Researcher: The surface covered here is a long, mostly hydrophobic helical stretch of the large ribosomal subunit protein uL10 from Thermodesulfobacteriota. A 79-residue minibinder lies along it, with two helices joined by a loop.

Target: MLTRKQKEEIVQKLRKEFEEVPAVFVTTFRAMTAEESNELRKKLREKGARYQVVKNTLLRRASSGTPAEPLQEFIEGPTGVAICYEDPVEVAKVLVEFAKEHESLINRGGVLGGKPLEAASLEALAKVPPREVLMAQLLGLLQAPMAQFVQLMAAVPRNFLFALNAIKEKKAEEAA

Starting binder: HELERLGEELLDRLDDMERSGKKLSRAISNFANSSSGNMYLDYLKALDKAADFLADVAAAINVLKQINQAIKEAEAAAQ

Predicted starting complex, target first:
């Protein structure tokens, strides 16, 4: 049985981690063997994460007022958290794969950058492509709208553009 | 009078685009140079700034369409 001082030490340690880490993932465990627990902790450690089993009341106290506060909506039953210091995508891969292989772990969701992440979104996070692919997708979103904008600007007659410059100069003088 | 109003509106939308475009450019740079731990978070921030920028582009496109239509109508009336 934990003392009041020991409970407070756990809460303060978790609060410090919740302030600093990019992600926290919430799980429910049931009938997890010591062998399964050791393997999960090993796989998470390899990816820069720490697995913590904690009573729900202490977890709510520790997360309150931190970027991890949204994790409270995912607390259900016996709860463990994966505290991610490094790459959330790699940690998500570990958690998703482990839950597929072991009924003893149920992914409930998490917090990424202070925002809640539902269990369905955790599976999507595990599949996030490399930086180069993400960059190409991002720039690809911009191409068609910018092409249309440039096309329409090019269709504007020159004398109208000269008038716009005169209006811009007048606005700058009035603002000063 | 209609073209002058649309011209002033276009300038406002171009200023909006410039501001959101600068924020997007910084977010893209942050994403491009981010650590592995922050890579996806910086990508999501860049996406958010891209959505803001594209909304400003859409607003500017709408004003440009109105300007081009007004010019065509004025030219037709002068014929």
């Amino acid at each position: 049985m934990l003392t009041r001082k020991q409970k407070e030490e756990i809460v303060q340690k978790l609060r410090k981690e919740f302030e600093e880490v990019p992600a926290v993932f919430v799980t429910t465990f049931r009938a997890m063997t010591a062998e399964e627990s050791n393997e999960l902790r090993k796989k998470l450690r390899e990816k820069g994460a720490r697995y913590q089993v904690v009573k729900n009341t202490l977890l709510r106290r520790a997360s309150s007022g931190t970027p991890a506060e949204p994790l409270q909506e995912f607390i259900e039953g016996p709860t463990g958290v994966a505290i991610c210091y490094e790459d959330p995508v790699e940690v998500a891969k570990v958690l998703v794969e482990f839950a597929k292989e072991h009924e003893s772990l149920i992914n409930r969701g998490g917090v990424l950058g202070g925002k809640p992440l539902e269990a369905a979104s955790l599976e999507a996070l595990a599949k996030v492509p490399p930086r180069e692919v993400l960059m190409a997708q991002l720039l690809g979103l911009l191409q068609a709208p910018m092409a249309q904008f440039v096309q329409l600007m090019a269709a504007v007659p020159r004398n109208f553009l000269f008038a716009l410059n005169a209006i811009k100069e007048k606005k700058a003088e009035e603002a000063a | 009078h209609e073209l002058e109003r649309l011209g002033e509106e276009l300038l406002d939308r171009l200023d909006d685009m410039e501001r959101s475009g600068k924020k997007l450019s910084r977010a893209i740079s942050n994403f491009a140079n981010s650590s592995s731990g922050n890579m996806y978070l910086d990508y999501l921030k860049a996406l958010d700034k891209a959505a803001d920028f594209l909304a400003d582009v859409a607003a500017a496109i709408n004003v440009l369409k109105q300007i081009n239509q007004a010019i065509k109508e004025a030219e037709a009336a002068a014929q």

Modeller: All the structures and binding effects we discuss are inferred by computation, and none is measured.

Researcher: The first trial mutates the binder with Ile28→Met/Asn68→Ile. What happens?

Modeller: Predicted affinity holds about level, so the starting design remains the parent sequence. In helix 1, Met28 keeps the target's Leu138 but trades Met135 for Leu139. In helix 2, Ile68 rests against target Leu152, which the asparagine only grazes. The effects may be small or may cancel.

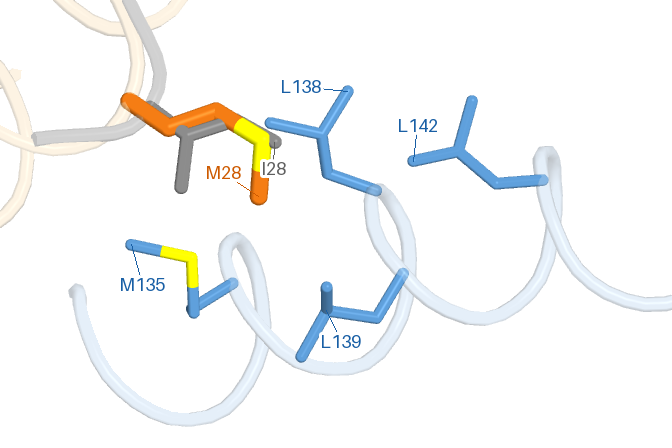
Ile28→Met near target Met135, Leu138, Leu139 and Leu142, with the old side chain gray, the new one orange and target residues blue. Dashes in these pictures mark polar contacts in a single prediction; the discussion ignores those that don't recur across predictions.

Researcher: What about Ala32→Gln/Leu47→Tyr?

Modeller: The design ranks about the same, and neither mutation is kept. Gln32 preserves the backbone hydrogen bond to target Arg131 and reaches Met135, while Tyr47 settles against target Leu138 and Leu141, which the leucine hardly meets. The added contact brings no clear predicted benefit.

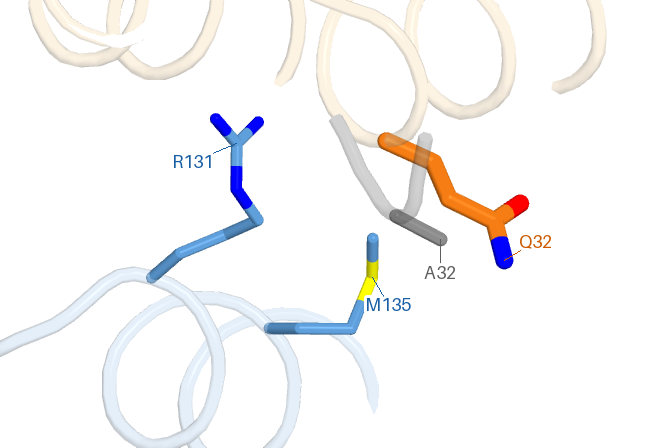
Ala32→Gln beside target Arg131 and Met135.

Researcher: And Met39→Leu/Tyr40→Glu, at the start of helix 2?

Modeller: Computed binding goes down, so the parent sequence stays. Leu39 keeps the methionine's target partners, Arg131 and Leu134. Tyr40, however, lies against target Leu112, Leu125 and Val128, and glutamate largely loses that patch. Putting a charge in place of a ring among hydrophobic residues is the likelier cause.

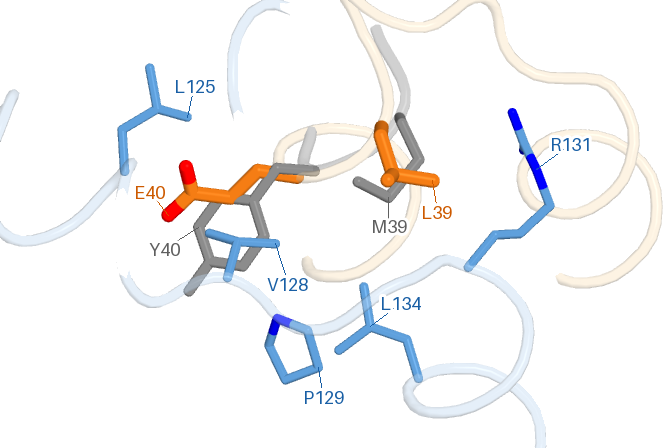
Met39→Leu/Tyr40→Glu with target Leu125, Val128, Pro129, Arg131 and Leu134, the old binder overlaid on the new pose.

Researcher: How does Ser35→Asp/Ile61→Gly fare?

Modeller: Predicted affinity hardly moves, and the pair is dropped. Loop position 35 only brushes target Arg131 either way. Glycine gives up Ile61's hold on target Gln148, Phe149 and Leu152, while the binder's Val57 shifts from Pro145 to Phe149. The contacts don't really explain why this loss is tolerated.

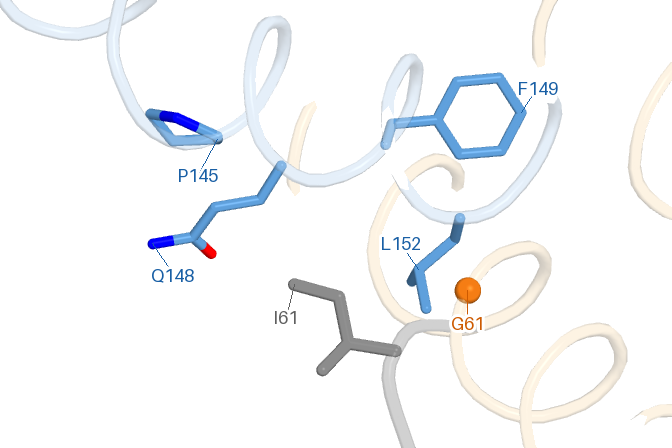
Ile61→Gly facing target Pro145, Gln148, Phe149 and Leu152.

Researcher: Back in helix 1, what comes of Leu24→Arg/Phe31→Leu?

Modeller: That ranks lower and is set aside. Arg24 still meets target Leu142, though it brings a charge to a nonpolar spot. Leu31 keeps Met135 and the backbone bond to Arg131, but loses the ring's packing against Arg131 and Leu134. The binder's Ala32 also loses its bond to Arg131. Either mutation could be responsible.

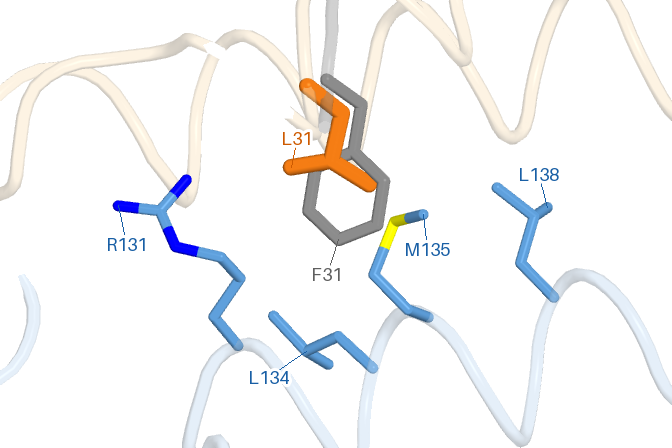
Phe31→Leu with target Arg131, Leu134, Met135 and Leu138.

Researcher: What does Asn38→Tyr/Asp42→Glu do?

Modeller: Predicted affinity rises, and this becomes the parent sequence. From the loop, Asn38 only skims target Pro22. Tyrosine lies against that proline and hydrogen-bonds to the backbone of target Glu20, a natural fit for a flat ring with a polar tip. Position 42 has no lasting target contact before or after, so Tyr38 probably supplies the gain.

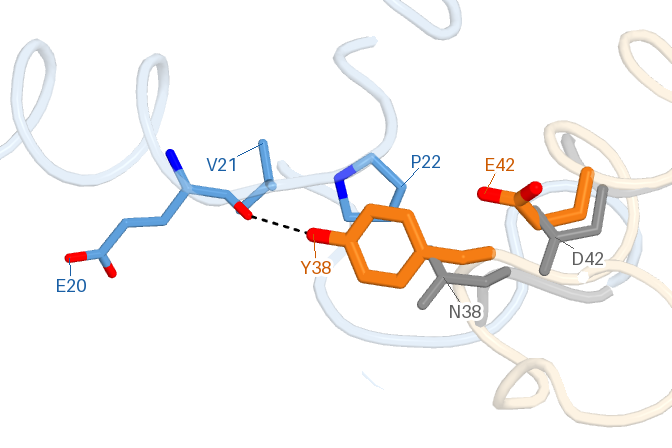
Asn38→Tyr/Asp42→Glu with target Glu20, Val21 and Pro22.

Researcher: From there, Tyr38→Leu/Ala50→Gly?

Modeller: Down goes computed binding, and the parent sequence is retained. Leucine holds neither target Glu20 nor Pro22, and the binder's Met39 loses Leu134. Gly50 gives up only faint contact with target Leu138 and Leu142, although glycine can also loosen a helix. The result fits a useful role for Tyr38 without isolating it.

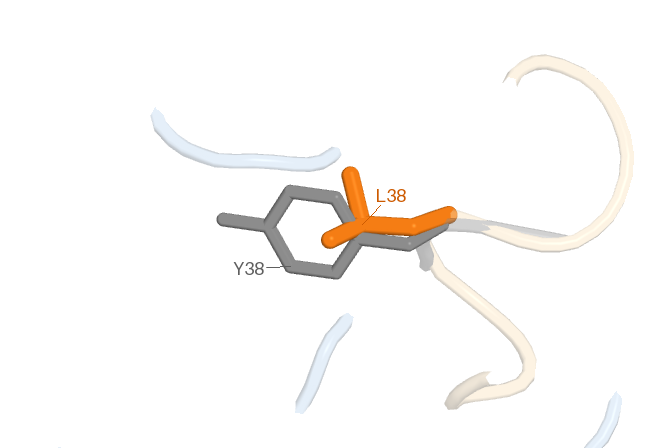
Tyr38→Leu, with the old binder overlaid on the new pose and no target residue near enough to draw.

Researcher: How about Gly37→Ala/Asn68→Ile?

Modeller: The design ranks higher, and both mutations carry forward. Ala37 turns a glancing loop contact into packing against target Glu86, and may stiffen the loop. Ile68 brings a nonpolar side chain to target Leu152 and Val156, which asparagine scarcely reaches. Its earlier pairing with Met28 gives no gain, so the credit could belong to Ala37 or to the combination.

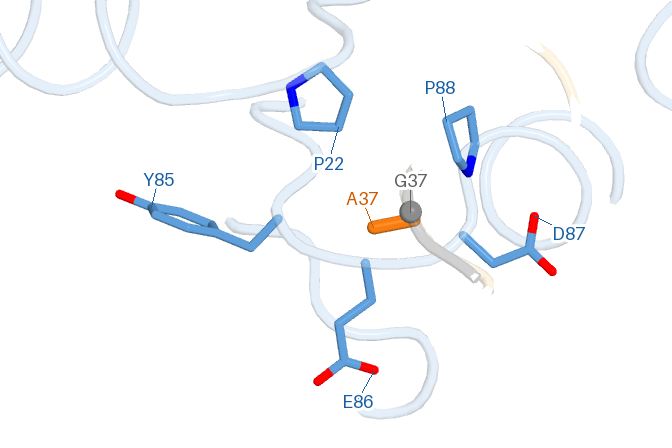
Gly37→Ala near target Pro22, Tyr85, Glu86, Asp87 and Pro88.

Researcher: What is the effect of Met39→Tyr/Ile71→Met?

Modeller: Computed binding goes up, giving a new parent sequence. Tyr39 keeps target Arg131 and Leu134, and also leans on Asp87 and hydrogen-bonds to it, using a hydroxyl that methionine lacks. Far along helix 2, Met71 touches target Pro157 as well as the isoleucine's partner, Phe160. Both plausibly help.

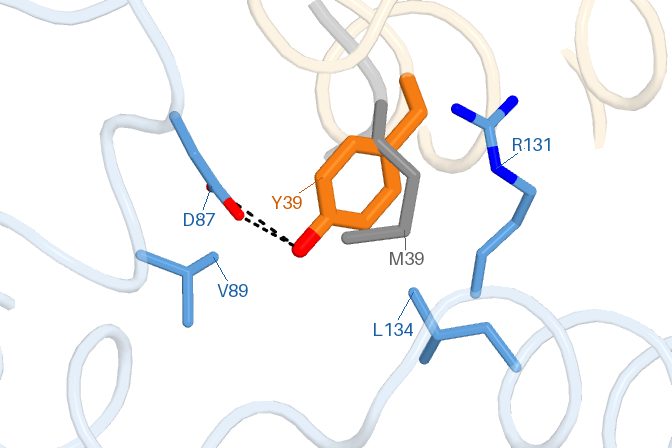
Met39→Tyr among target Asp87, Val89, Arg131 and Leu134.

Researcher: And Leu41→Ala/Leu54→Ala, both in helix 2?

Modeller: Predicted affinity falls sharply, so both leucines stay. Leu41 covers target Leu112 and Gly113, and Leu54 sits against Leu141, Leu142 and Pro145. Alanine appears too short to reach either patch. The binder's Tyr39 also loses its bond to Asp87, so the damage seems to spread beyond the mutated sites.

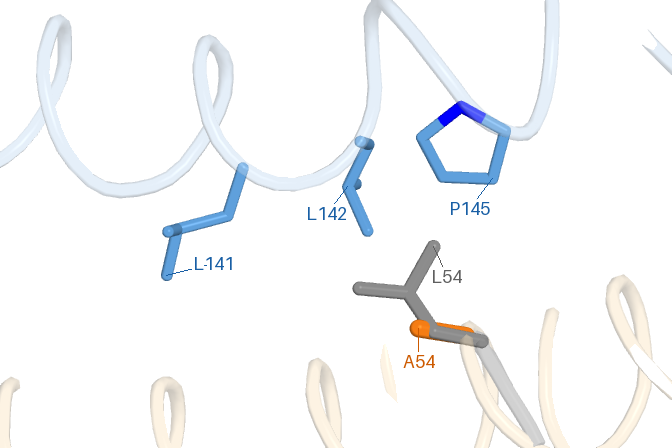
Leu54→Ala opposite target Leu141, Leu142 and Pro145.

Researcher: Where does Tyr39→Gln/Leu64→Arg land?

Modeller: It ranks lower than the parent sequence, which stands. Gln39 hydrogen-bonds to target Arg131 but gives up Asp87 and Leu134. Arg64 bonds to the backbone of target Leu152 and reaches Val156, yet loses the leucine's contact with Phe149, as does the binder's Ala60. The new polar bonds apparently fail to repay what is lost.

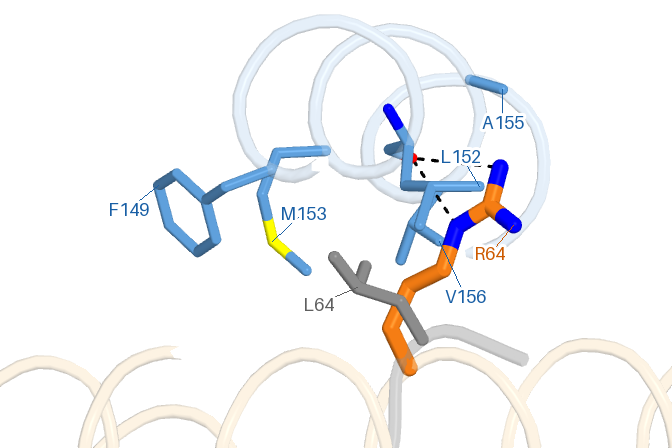
Leu64→Arg with target Phe149, Leu152, Met153, Ala155 and Val156.

Researcher: What about Phe31→Leu/Ala50→Val?

Modeller: Predicted affinity falls, and neither is adopted. Val50 gains target Leu141, but Leu31 keeps only Met135, losing Arg131 and Leu134. The side-chain bond from the binder's Ser34 to Arg131 goes too. Both designs with Leu31 rank lower, which suggests the ring matters, though each carries another mutation.

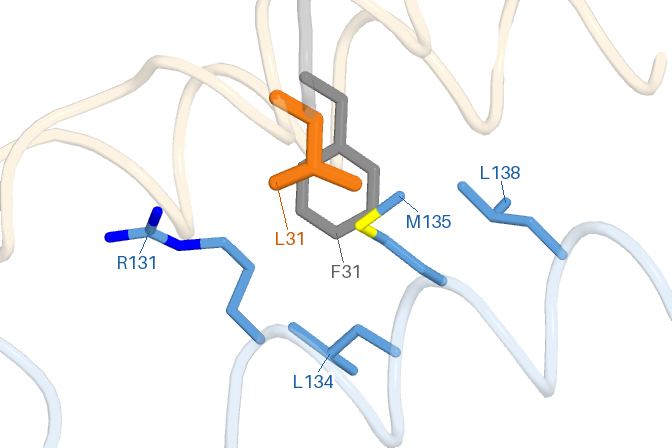
Phe31→Leu shown against target Arg131, Leu134, Met135 and Leu138.

Researcher: How does Glu8→Lys/Ser34→Pro turn out?

Modeller: Computed binding goes down steeply, and the parent sequence is kept. In helix 1, Glu8 lies against target Lys171, whereas Lys8 meets Ile167 instead, perhaps avoiding a like charge. In the loop, Ser34 hydrogen-bonds to target Arg131 through backbone and side chain, and proline loses that grip. The binder's Tyr38 and Tyr39 also lose their bonds to Glu20 and Asp87, hinting that proline reshapes the loop.

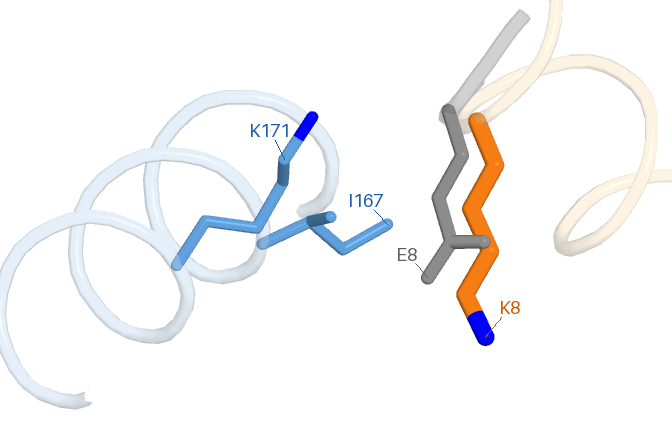
Glu8→Lys near target Ile167 and Lys171.

Researcher: And Leu3→Phe/Glu4→Lys, where helix 1 begins?

Modeller: The ranking is essentially unchanged, so the pair is not kept. Phe3 has less contact with target Phe160 than the leucine does. Glu4 just grazes target Ile167, while Lys4 comes near the like charge of Lys170. Neither looks helpful, but this end of the binder seems forgiving.

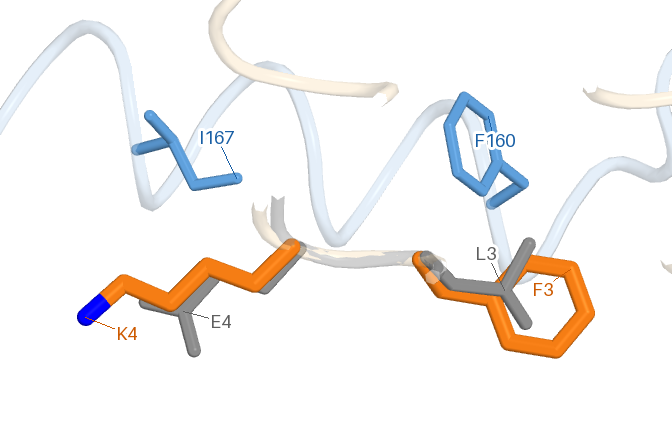
Leu3→Phe/Glu4→Lys with target Phe160 and Ile167.

Researcher: What happens with Tyr38→Met/Leu41→Val?

Modeller: It ranks far lower and is discarded. Met38 still touches target Pro22 but loses the hydrogen bond to Glu20. Val41 keeps target Leu112 and Gly113, yet the binder's Tyr39 loses Asp87, as it does in the design with Ala41. A shorter residue at 41 may shift how this region sits, though the two mutations cannot be separated.

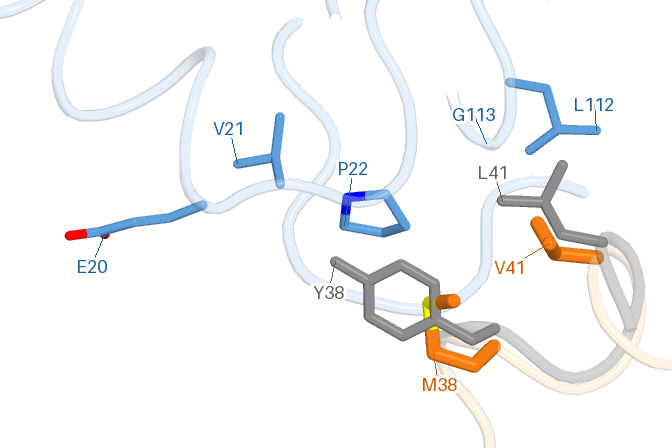
Tyr38→Met/Leu41→Val with target Glu20, Val21, Pro22, Leu112 and Gly113.

Researcher: Which design comes out best overall?

Modeller: The one carrying Gly37→Ala/Asn38→Tyr/Met39→Tyr/Asp42→Glu/Asn68→Ile/Ile71→Met. It ranks far higher than the start, and its interface is predicted with confidence.

Final binder: HELERLGEELLDRLDDMERSGKKLSRAISNFANSSSAYYYLEYLKALDKAADFLADVAAAINVLKQIIQAMKEAEAAAQ

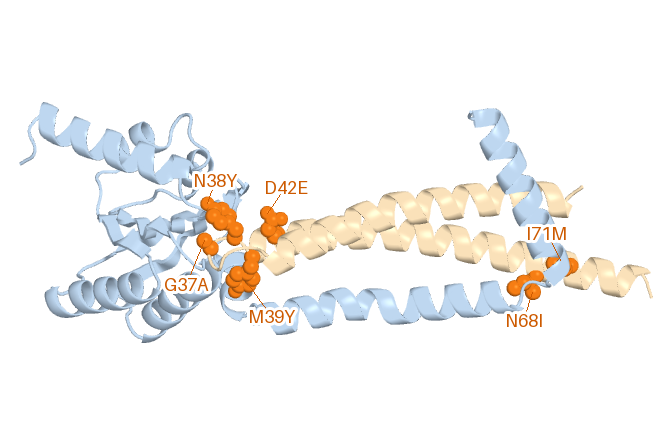
The final complex, with the target pale blue, the binder pale orange and side chains that differ from the start as orange spheres.

Researcher: So what does this target want from a binder?

Modeller: The predictions favor hydrophobic side chains along its helical surface: the binder's Phe31 at target Arg131, Leu134 and Met135, Leu54 at Leu141, Leu142 and Pro145, and Leu64 at Phe149, Leu152 and Met153. Ile68 and Met71 extend that cover toward target Pro157 and Phe160, while Tyr40 and Leu41 cover the patch around target Leu112.

In and beside the loop, they favor well-placed hydrogen bonds: Ser34 to target Arg131, Tyr38 to the Glu20 backbone and Tyr39 to Asp87, with Ala37 resting against Glu86. Because the mutations come in pairs, each position's share is an inference.

The lower-ranking designs argue against charges at binder positions 24, 40 and 64, smaller side chains at 31, 41 and 54, proline at 34, and replacing the tyrosines at 38 and 39. Extra contact alone, as with Gln32 and Tyr47, is not enough to raise predicted affinity.